The target is a RimJ/RimL family protein N-acetyltransferase from Rhodobacterales.

Target sequence: MLDLTYHEPSADDLPEMTALASNWTIVRQLGGWKWPMDPEQVAKYCKPFEAKGFLWTIKDAGEWAGRIGVTGTTLGYTLPPAVHGRGIATQAVYDATAHFFATTDHAALDATTWIDNPGSHRVLLKSGFTHWYTGYEQAQARRHPILCRHYRLTRTQWDALRASAK

Starting minibinder sequence: SLTDEEFLKMDFDEQLKLQREAPKKAQETFGMSAEELYELLQKIAESNDDITDYFVFESDGNVIIVFVRSNGEKIAIVLK

Folding the sequences together gives this model.
């Protein structure tokens, strides 16, 4: 049973964020993270978000469960492997999407996933995103390009989803 | 022919040219889309805990599949 809460990033996140950034299985699926891990980059994610958008620490029943945010109009999230498969990502994406459309006038929310990340693909589809296009993108940690699925959820689609959820 | 080490030293645009050709060759030879190719490689990697990454590129008309082991060693396979 999920009991998710969302919190402003802080130094308290540093141990868990360091663990994520030190996990190759996680980092290889991300476009902008360095490998080997860079402590200064990790520390940046452990303080209040300074760009346009928002960044949240996810907790489930008080336990650290990952991060989620929107930079501009692009959604991103990362969960530790131990909490995968519990529906946390899907619920967090729904909650972040609700916040994004409630607090902005943007017409659409975007998200991307590497071609070889079927878990994120399933989460985005379950969250109402539709595949937009597929193209190669740079993957800093992997040192070679990788195919990337681009997803989009429009405000119209979101309004329909929200009505169906009651 | 191009080695995996030489491929990894190329800049992004050079790598991209060779990577775009590998799925095209796989499509021509086996009827496999780029998405199907990468899904297969991911399943192989998930079933072998010693494989930590993989990539593909085209060299001399062949698809070269490279699996990266946890110790950093690479296994190159020519897919005909």
């Amino acid at each position: 049973m999920l009991d998710l809460t969302y919190h402003e990033p802080s130094a308290d996140d540093l141990p868990e964020m360091t663990a994520l950034a030190s996990n190759w299985t996680i980092v290889r699926q991300l476009g902008g993270w360095k490998w080997p891990m860079d402590p200064e980059q990790v520390a940046k994610y452990c303080k209040p978000f300074e760009a346009k958008g928002f960044l949240w620490t996810i907790k489930d029943a008080g336990e650290w469960a990952g991060r989620i945010g929107v930079t501009g109009t692009t959604l991103g999230y990362t969960l530790p492997p131990a909490v995968h498969g519990r529906g946390i990502a899907t619920q967090a994406v729904y909650d972040a999407t609700a916040h994004f459309f409630a607090t902005t006038d943007h017409a659409a929310l975007d998200a991307t996933t590497w071609i070889d990340n079927p878990g994120s693909h399933r989460v985005l589809l379950k969250s109402g995103f539709t595949h937009w296009y597929t193209g190669y993108e740079q993957a800093q940690a992997r040192r070679h390009p990788i195919l990337c699925r681009h997803y989009r959820l429009t405000r119209t689609q979101w309004d329909a989803l929200r009505a169906s959820a009651k | 022919s191009l080695t995996d080490e030489e491929f990894l030293k190329m800049d992004f645009d050079e790598q991209l040219k060779l990577q775009r050709e590998a799925p095209k060759k796989a499509q021509e030879t086996f009827g496999m889309s780029a998405e199907e190719l990468y899904e297969l490689l991911q399943k192989i990697a998930e079933s072998n805990d010693d494989i930590t990454d993989y990539f593909v590129f085209e060299s001399d008309g062949n698809v070269i599949i490279v699996f990266v082991r946890s110790n950093g060693e690479k296994i190159a396979i020519v897919l005909k």

Every structure and effect on binding described here is predicted by computation, not measured.

## Step 1: T52V and I65V

Problem: The binder's T52 hydrogen-bonds through its backbone to target W24 and R28, while I65 makes no stable contact. What do T52V and I65V do?

Solution: They are computed to be neutral, so the starting design remains the incumbent, the best so far. V52 keeps both bonds, as expected of backbone interactions, and adds packing against target W24.

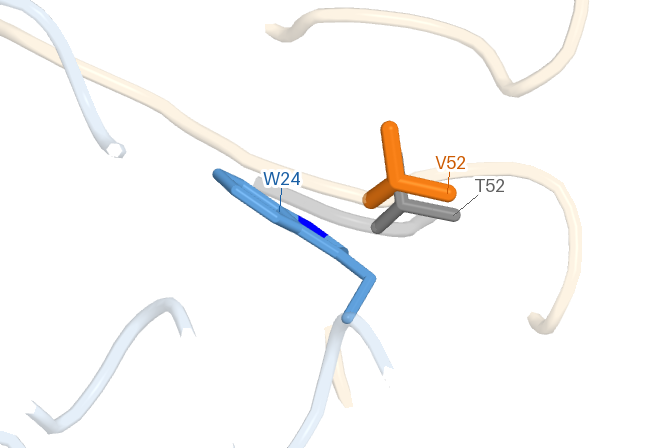
T52V beside target W24, with the old side chain gray, the new one orange and the target blue. The close-ups each come from a single predicted structure, whose polar contacts are dashed; the discussion ignores those that don't recur across predictions.

## Step 2: A34V and Q42H

Problem: In the binder's third helix, A34 grazes target L147 and Q42 rests against target D116. Do A34V and Q42H help?

Solution: The computed effect is neutral, and the incumbent stays. V34 packs against target L147 and H42 against target D116, but binder E35 loses target I115 and binder E39 loses its salt bridge to target R149. Gains and losses may cancel.

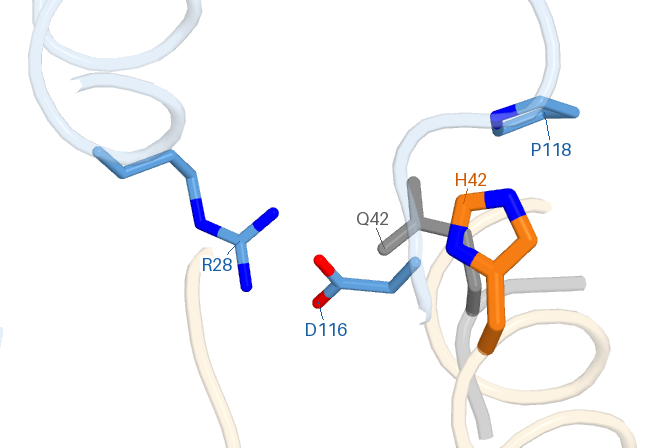
Q42H with target R28, D116 and P118.

## Step 3: F12Q and Q42L

Problem: Binder F12 lies across target E137, Q138 and P145, and binder Q42 meets target D116. How do F12Q and Q42L fare?

Solution: The pair is computed to be unfavorable and is dropped. No reliable pose emerges, so contacts cannot explain the result. Polar glutamine may replace the phenyl ring poorly, but neither mutation is tested alone.

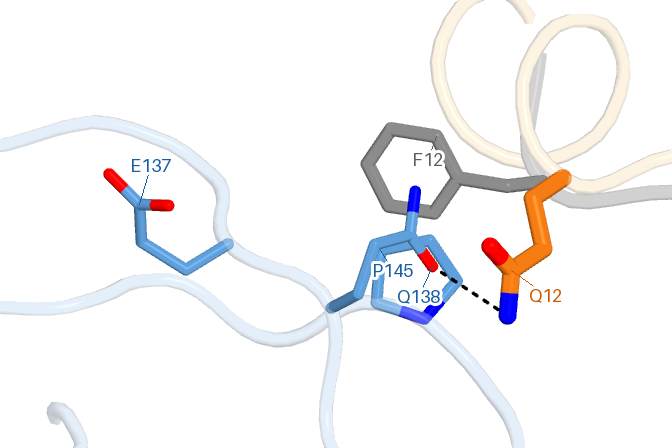
F12Q with target E137, Q138 and P145.

## Step 4: N48Q and T52I

Problem: The binder's loop residue N48 has no lasting contact, and T52's backbone bonds to target W24 and R28. What follows from N48Q and T52I?

Solution: This design is computed to be favorable and becomes the incumbent. I52 keeps the bonds and leans on target W24, while Q48 stays unengaged. Hydrophobic contact with the indole may help, though valine made it in step 1 without a net gain.

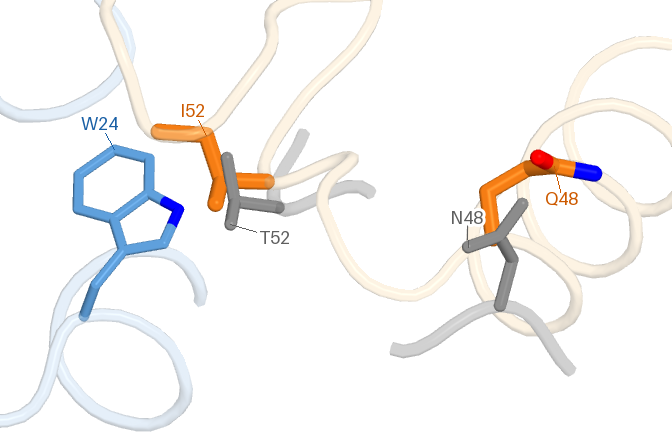
T52I and N48Q, with target W24.

## Step 5: L16I and I52V

Problem: Binder L16 touches target Y136, while I52 touches target W24 and bonds to W24 and R28. Do L16I and I52V matter?

Solution: Together they are computed to be neutral and are not kept. V52 retains its contacts and I16 adds target P145, while binder Q15 loses its bond to the backbone of target R143. Both positions appear to tolerate similar aliphatic side chains.

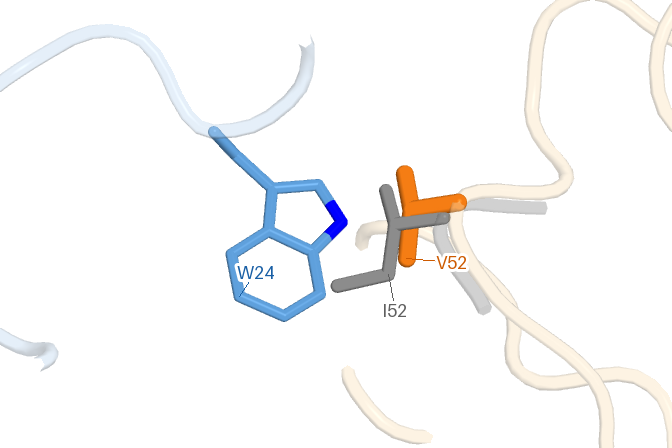
I52V beside target W24.

## Step 6: Y38W and F55A

Problem: Binder Y38 nestles among target I115, Y136, I146 and L147, and binder F55 meets target H144. What happens with Y38W and F55A?

Solution: The result is computed to be strongly unfavorable, and the incumbent stands. The variant has no dependable pose. Tryptophan may be too bulky for its site, alanine too short to reach the target histidine, or both.

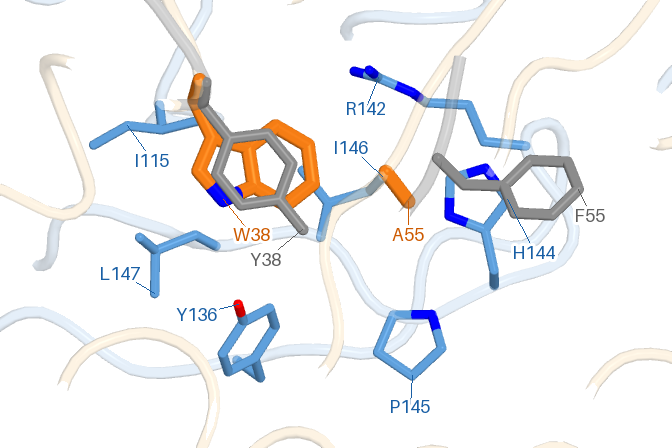
Y38W and F55A with target I115, Y136, H144, I146 and L147.

## Step 7: I52Y and Y54W

Problem: Binder I52 engages target W24 and R28. Binder Y54 touches and hydrogen-bonds to target D116, and its backbone bonds to target H144. How do I52Y and Y54W compare?

Solution: They are computed to be unfavorable and are discarded. Y52 preserves its contacts, but W54 only packs against target D116. The larger rings may shift the binder strand, which would explain the lost backbone bond.

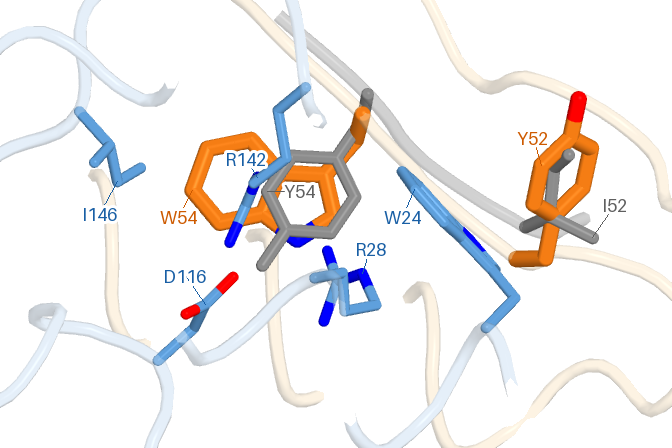
Y54W and I52Y with target W24, R28, D116, R142 and I146.

## Step 8: Y38H and Q42I

Problem: Binder Y38 contacts target I115, Y136, I146 and L147, and binder Q42 contacts target D116. What comes of Y38H and Q42I?

Solution: Computed to be favorable, both enter the incumbent. H38 keeps target I115 and L147 and hydrogen-bonds to Y136, while I42 touches target I115 as well as D116. Binder Y54 trades target D116 for I146. The new bond or the added hydrophobic packing could account for the gain.

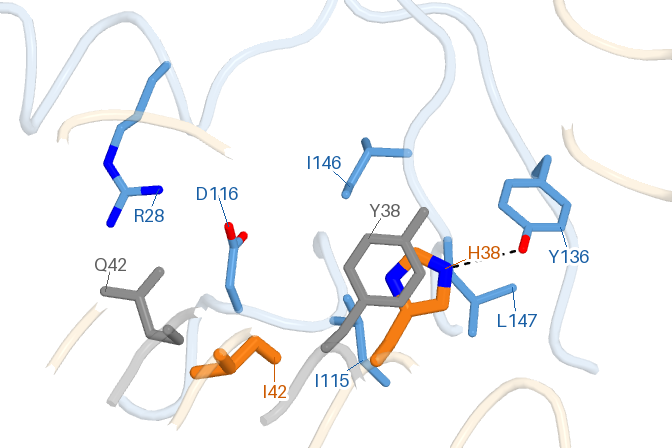
Y38H and Q42I with target I115, D116, Y136, I146 and L147.

## Step 9: L8E and F12W

Problem: Binder L8 now rests on target H144, and binder F12 on target Q138 and P145. What is the effect of L8E and F12W?

Solution: It is computed to be unfavorable, so neither is kept. W12 holds the same partners, but E8 only brushes target R143, and binder D53 sits near the like-charged target D116. Lost leucine packing is a plausible cause.

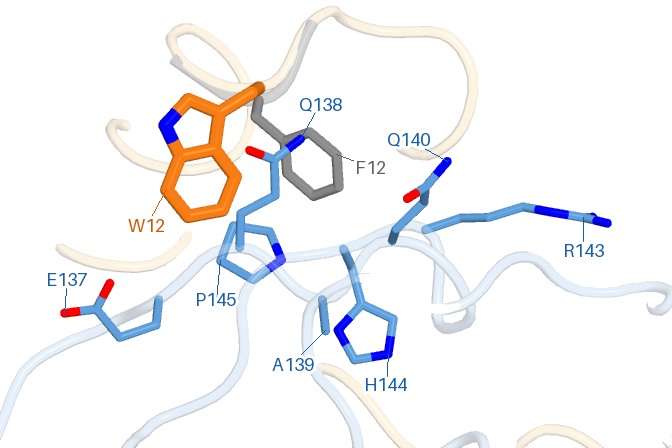
F12W with target E137, Q138, H144 and P145.

## Step 10: K9N and E35V

Problem: Binder K9 has no stable partner, while E35 forms a salt bridge with target R149. How do K9N and E35V turn out?

Solution: The pair is computed to be favorable and carries forward. N9 hydrogen-bonds to target R143, V35 merely skims target I115, T134, L147 and R149, and binder H38 gains packing against target Y136. These additions may outweigh the lost bridge.

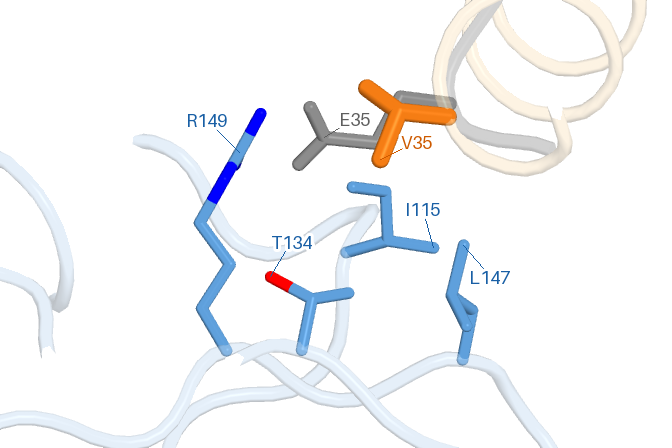
E35V with target I115, T134, L147 and R149.

## Step 11: L8Q and I42M

Problem: Binder L8 lies against target R143 and H144, and binder I42 against target I115 and D116. What do L8Q and I42M bring?

Solution: The change is computed to be unfavorable, leaving the incumbent in place. Q8 bonds to the backbone of target R142 and touches R143 but leaves H144, while M42 loses target I115. The new bond apparently fails to repay the lost packing.

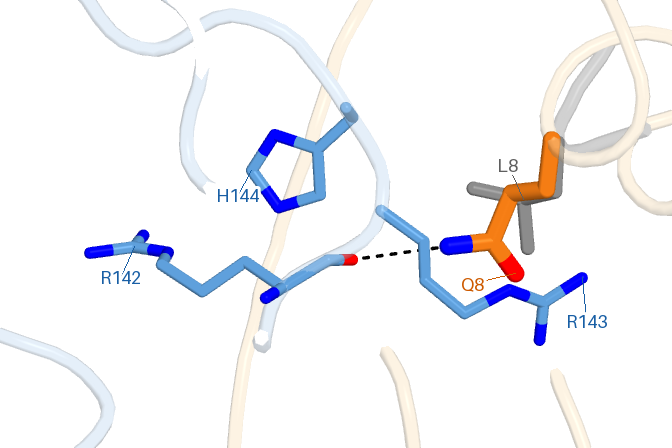
L8Q with target R142, R143 and H144.

## Step 12: L8Q and N9F

Problem: Binder L8 touches target R143 and H144, and binder N9 bonds to that arginine. What about L8Q with N9F?

Solution: This pairing is computed to be strongly unfavorable and is dropped. Q8 again bonds to the backbone of target R142, F9 hardly reaches target R143, and binder E5 loses its salt bridge there. Releasing that arginine may explain the larger penalty.

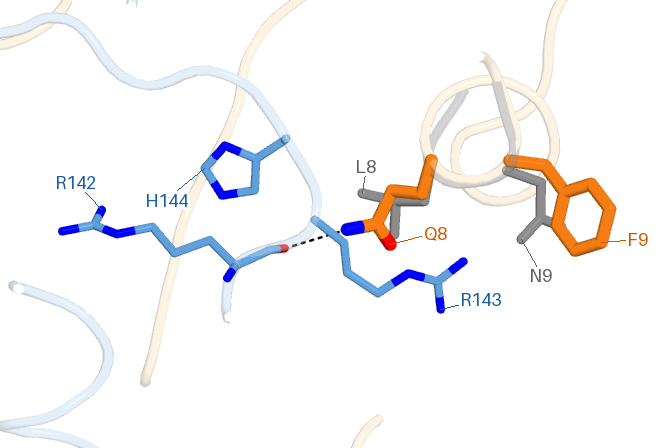
L8Q and N9F with target R142, R143 and H144.

## Step 13: Q19T and V35E

Problem: Binder Q19 packs against target Y136 and P145 and bonds to the proline's backbone. Binder V35 skims target I115, T134, L147 and R149. Where do Q19T and V35E lead?

Solution: They are computed to be strongly favorable, giving a new incumbent. T19 keeps the packing without the bond, and E35 regains target R149 and I115. Binder F7, P23 and D53 add packing against target P145, Y136 and R142, respectively. The shorter threonine may let the binder settle closer, though the restored salt bridge could also contribute.

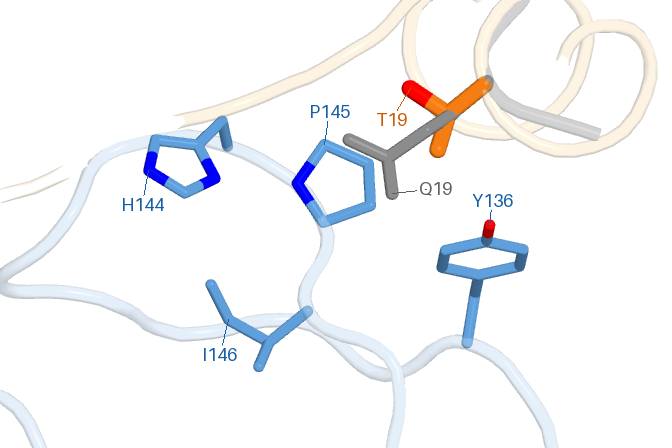
Q19T with target Y136, H144, P145 and I146.

## Step 14: N9Q and F12M

Problem: Binder N9 now only grazes target R143, while F12 covers target E137, Q138 and P145. Do N9Q and F12M make a difference?

Solution: The outcome is computed to be neutral, and the incumbent holds. Q9 has no stable contact. M12 packs against target Q138 and bonds to it through its own backbone, and binder Q15 also bonds to it. These bonds may offset the reduced packing.

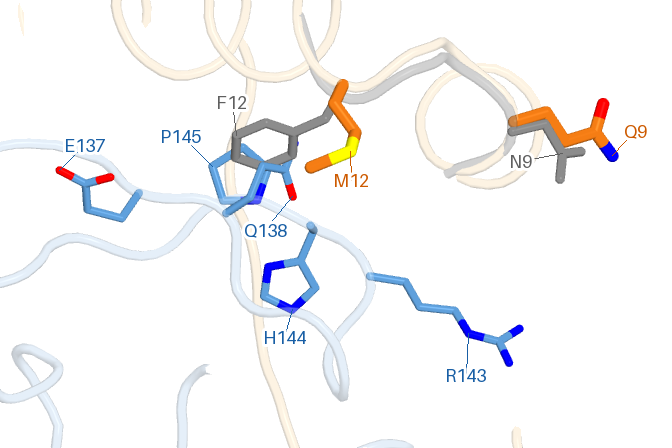
F12M and N9Q with target E137, Q138, R143 and P145.

## Step 15: Q15L and T19V

Problem: Binder Q15 bonds to the backbone of target R143 and touches P145, while binder T19 touches target Y136 and P145. How do Q15L and T19V perform?

Solution: Computed to be strongly unfavorable, they are set aside. Both residues keep their packing, but leucine cannot make the side-chain hydrogen bond. Binder F7 loses target P145, and binder D53 loses packing against target H144 and nears the acidic target D116. Step 5 lost the same bond without penalty, so these wider changes probably matter too.

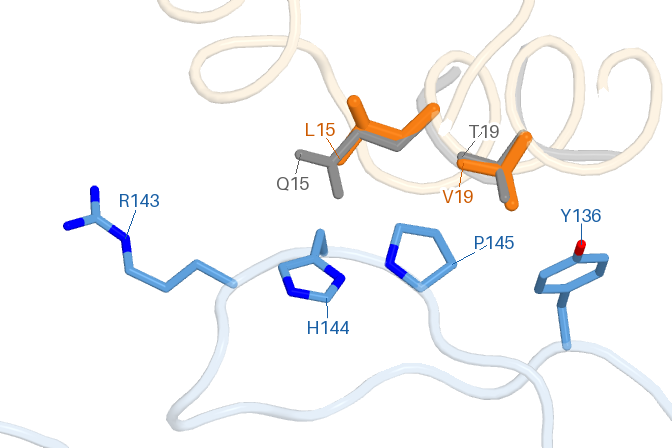
Q15L and T19V with target Y136, R143, H144 and P145.

## Step 16: H38D and F55D

Problem: Binder H38 sits among target I115, Y136 and L147, bonding to the tyrosine, and binder F55 meets target H144. What results from H38D and F55D?

Solution: The variant is computed to be strongly unfavorable and is not adopted. It yields no trustworthy pose. Short, charged aspartates probably give up ring packing and are costly to bury.

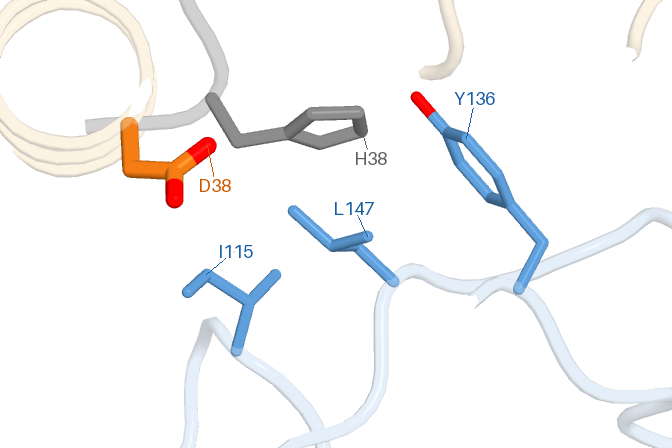
H38D, with the variant laid onto the earlier design's pose, beside target I115, Y136 and L147.

## Step 17: E35D and D53R

Problem: Binder E35 touches target I115 and pairs with R149. Binder D53 forms salt bridges with target R28 and R142, touches W24 and bonds to H144. What do E35D and D53R do?

Solution: They are computed to be strongly unfavorable, and the incumbent remains. The pose changes, leaving D35 without a stable partner and R53 against target Y136 and H144. Repulsion from the two target arginines is a likely cause, though shortening residue 35 may add to it.

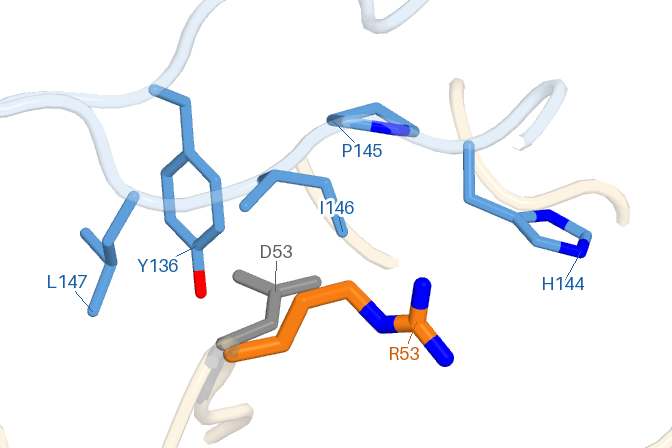
D53R, with the old binder laid onto the new pose, beside target Y136, H144, P145, I146 and L147.

## The final design

The best design comes from step 13 and carries K9N, Q19T, Y38H, Q42I, N48Q and T52I. It is computed to be far more favorable than the start, with a confidently predicted interface.

Final sequence: SLTDEEFLNMDFDEQLKLTREAPKKAQETFGMSAEELHELLIKIAESQDDIIDYFVFESDGNVIIVFVRSNGEKIAIVLK

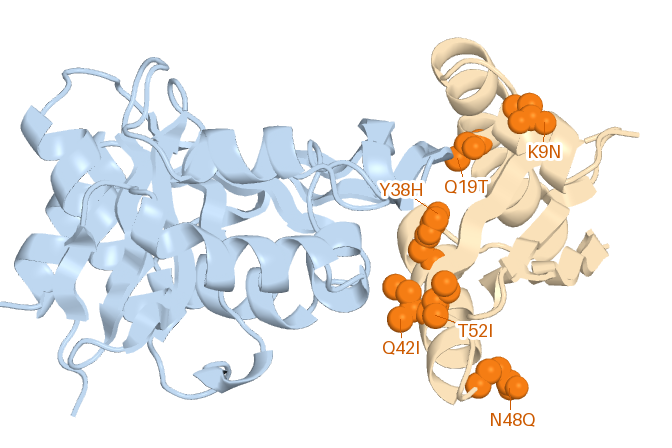
The final complex, with the target pale blue, the binder pale orange and side chains that differ from the start as orange spheres.

## What the predictions favor

Because mutations came in pairs, preferences at single positions are inferences.

Along target Y136 to P145, the predictions favor close packing from binder F7, L8, F12, L16, R20 and P23, with compact T19 and hydrogen-bonding Q15. Methionine appears tolerated at binder position 12, and isoleucine at 16.

Around target I115, Y136 and L147, they favor a modest, hydrogen-bonding ring at binder position 38 and isoleucine at 42. Nearby, binder E35 and E39 pair with target R149.

On the binder strand, they favor a branched hydrophobic residue at 52 against target W24, an acid at 53 for target R28 and R142, and F55 against target H144, with the backbone bonds of binder residues 52 and 54 intact.

The predictions disfavor binders with a polar residue at 8, glutamine at 12 paired with leucine at 42, nonpolar residues at both 15 and 19, tryptophan at 38 or 54, aspartate at 38, a small residue at 55, or a positive charge at 53.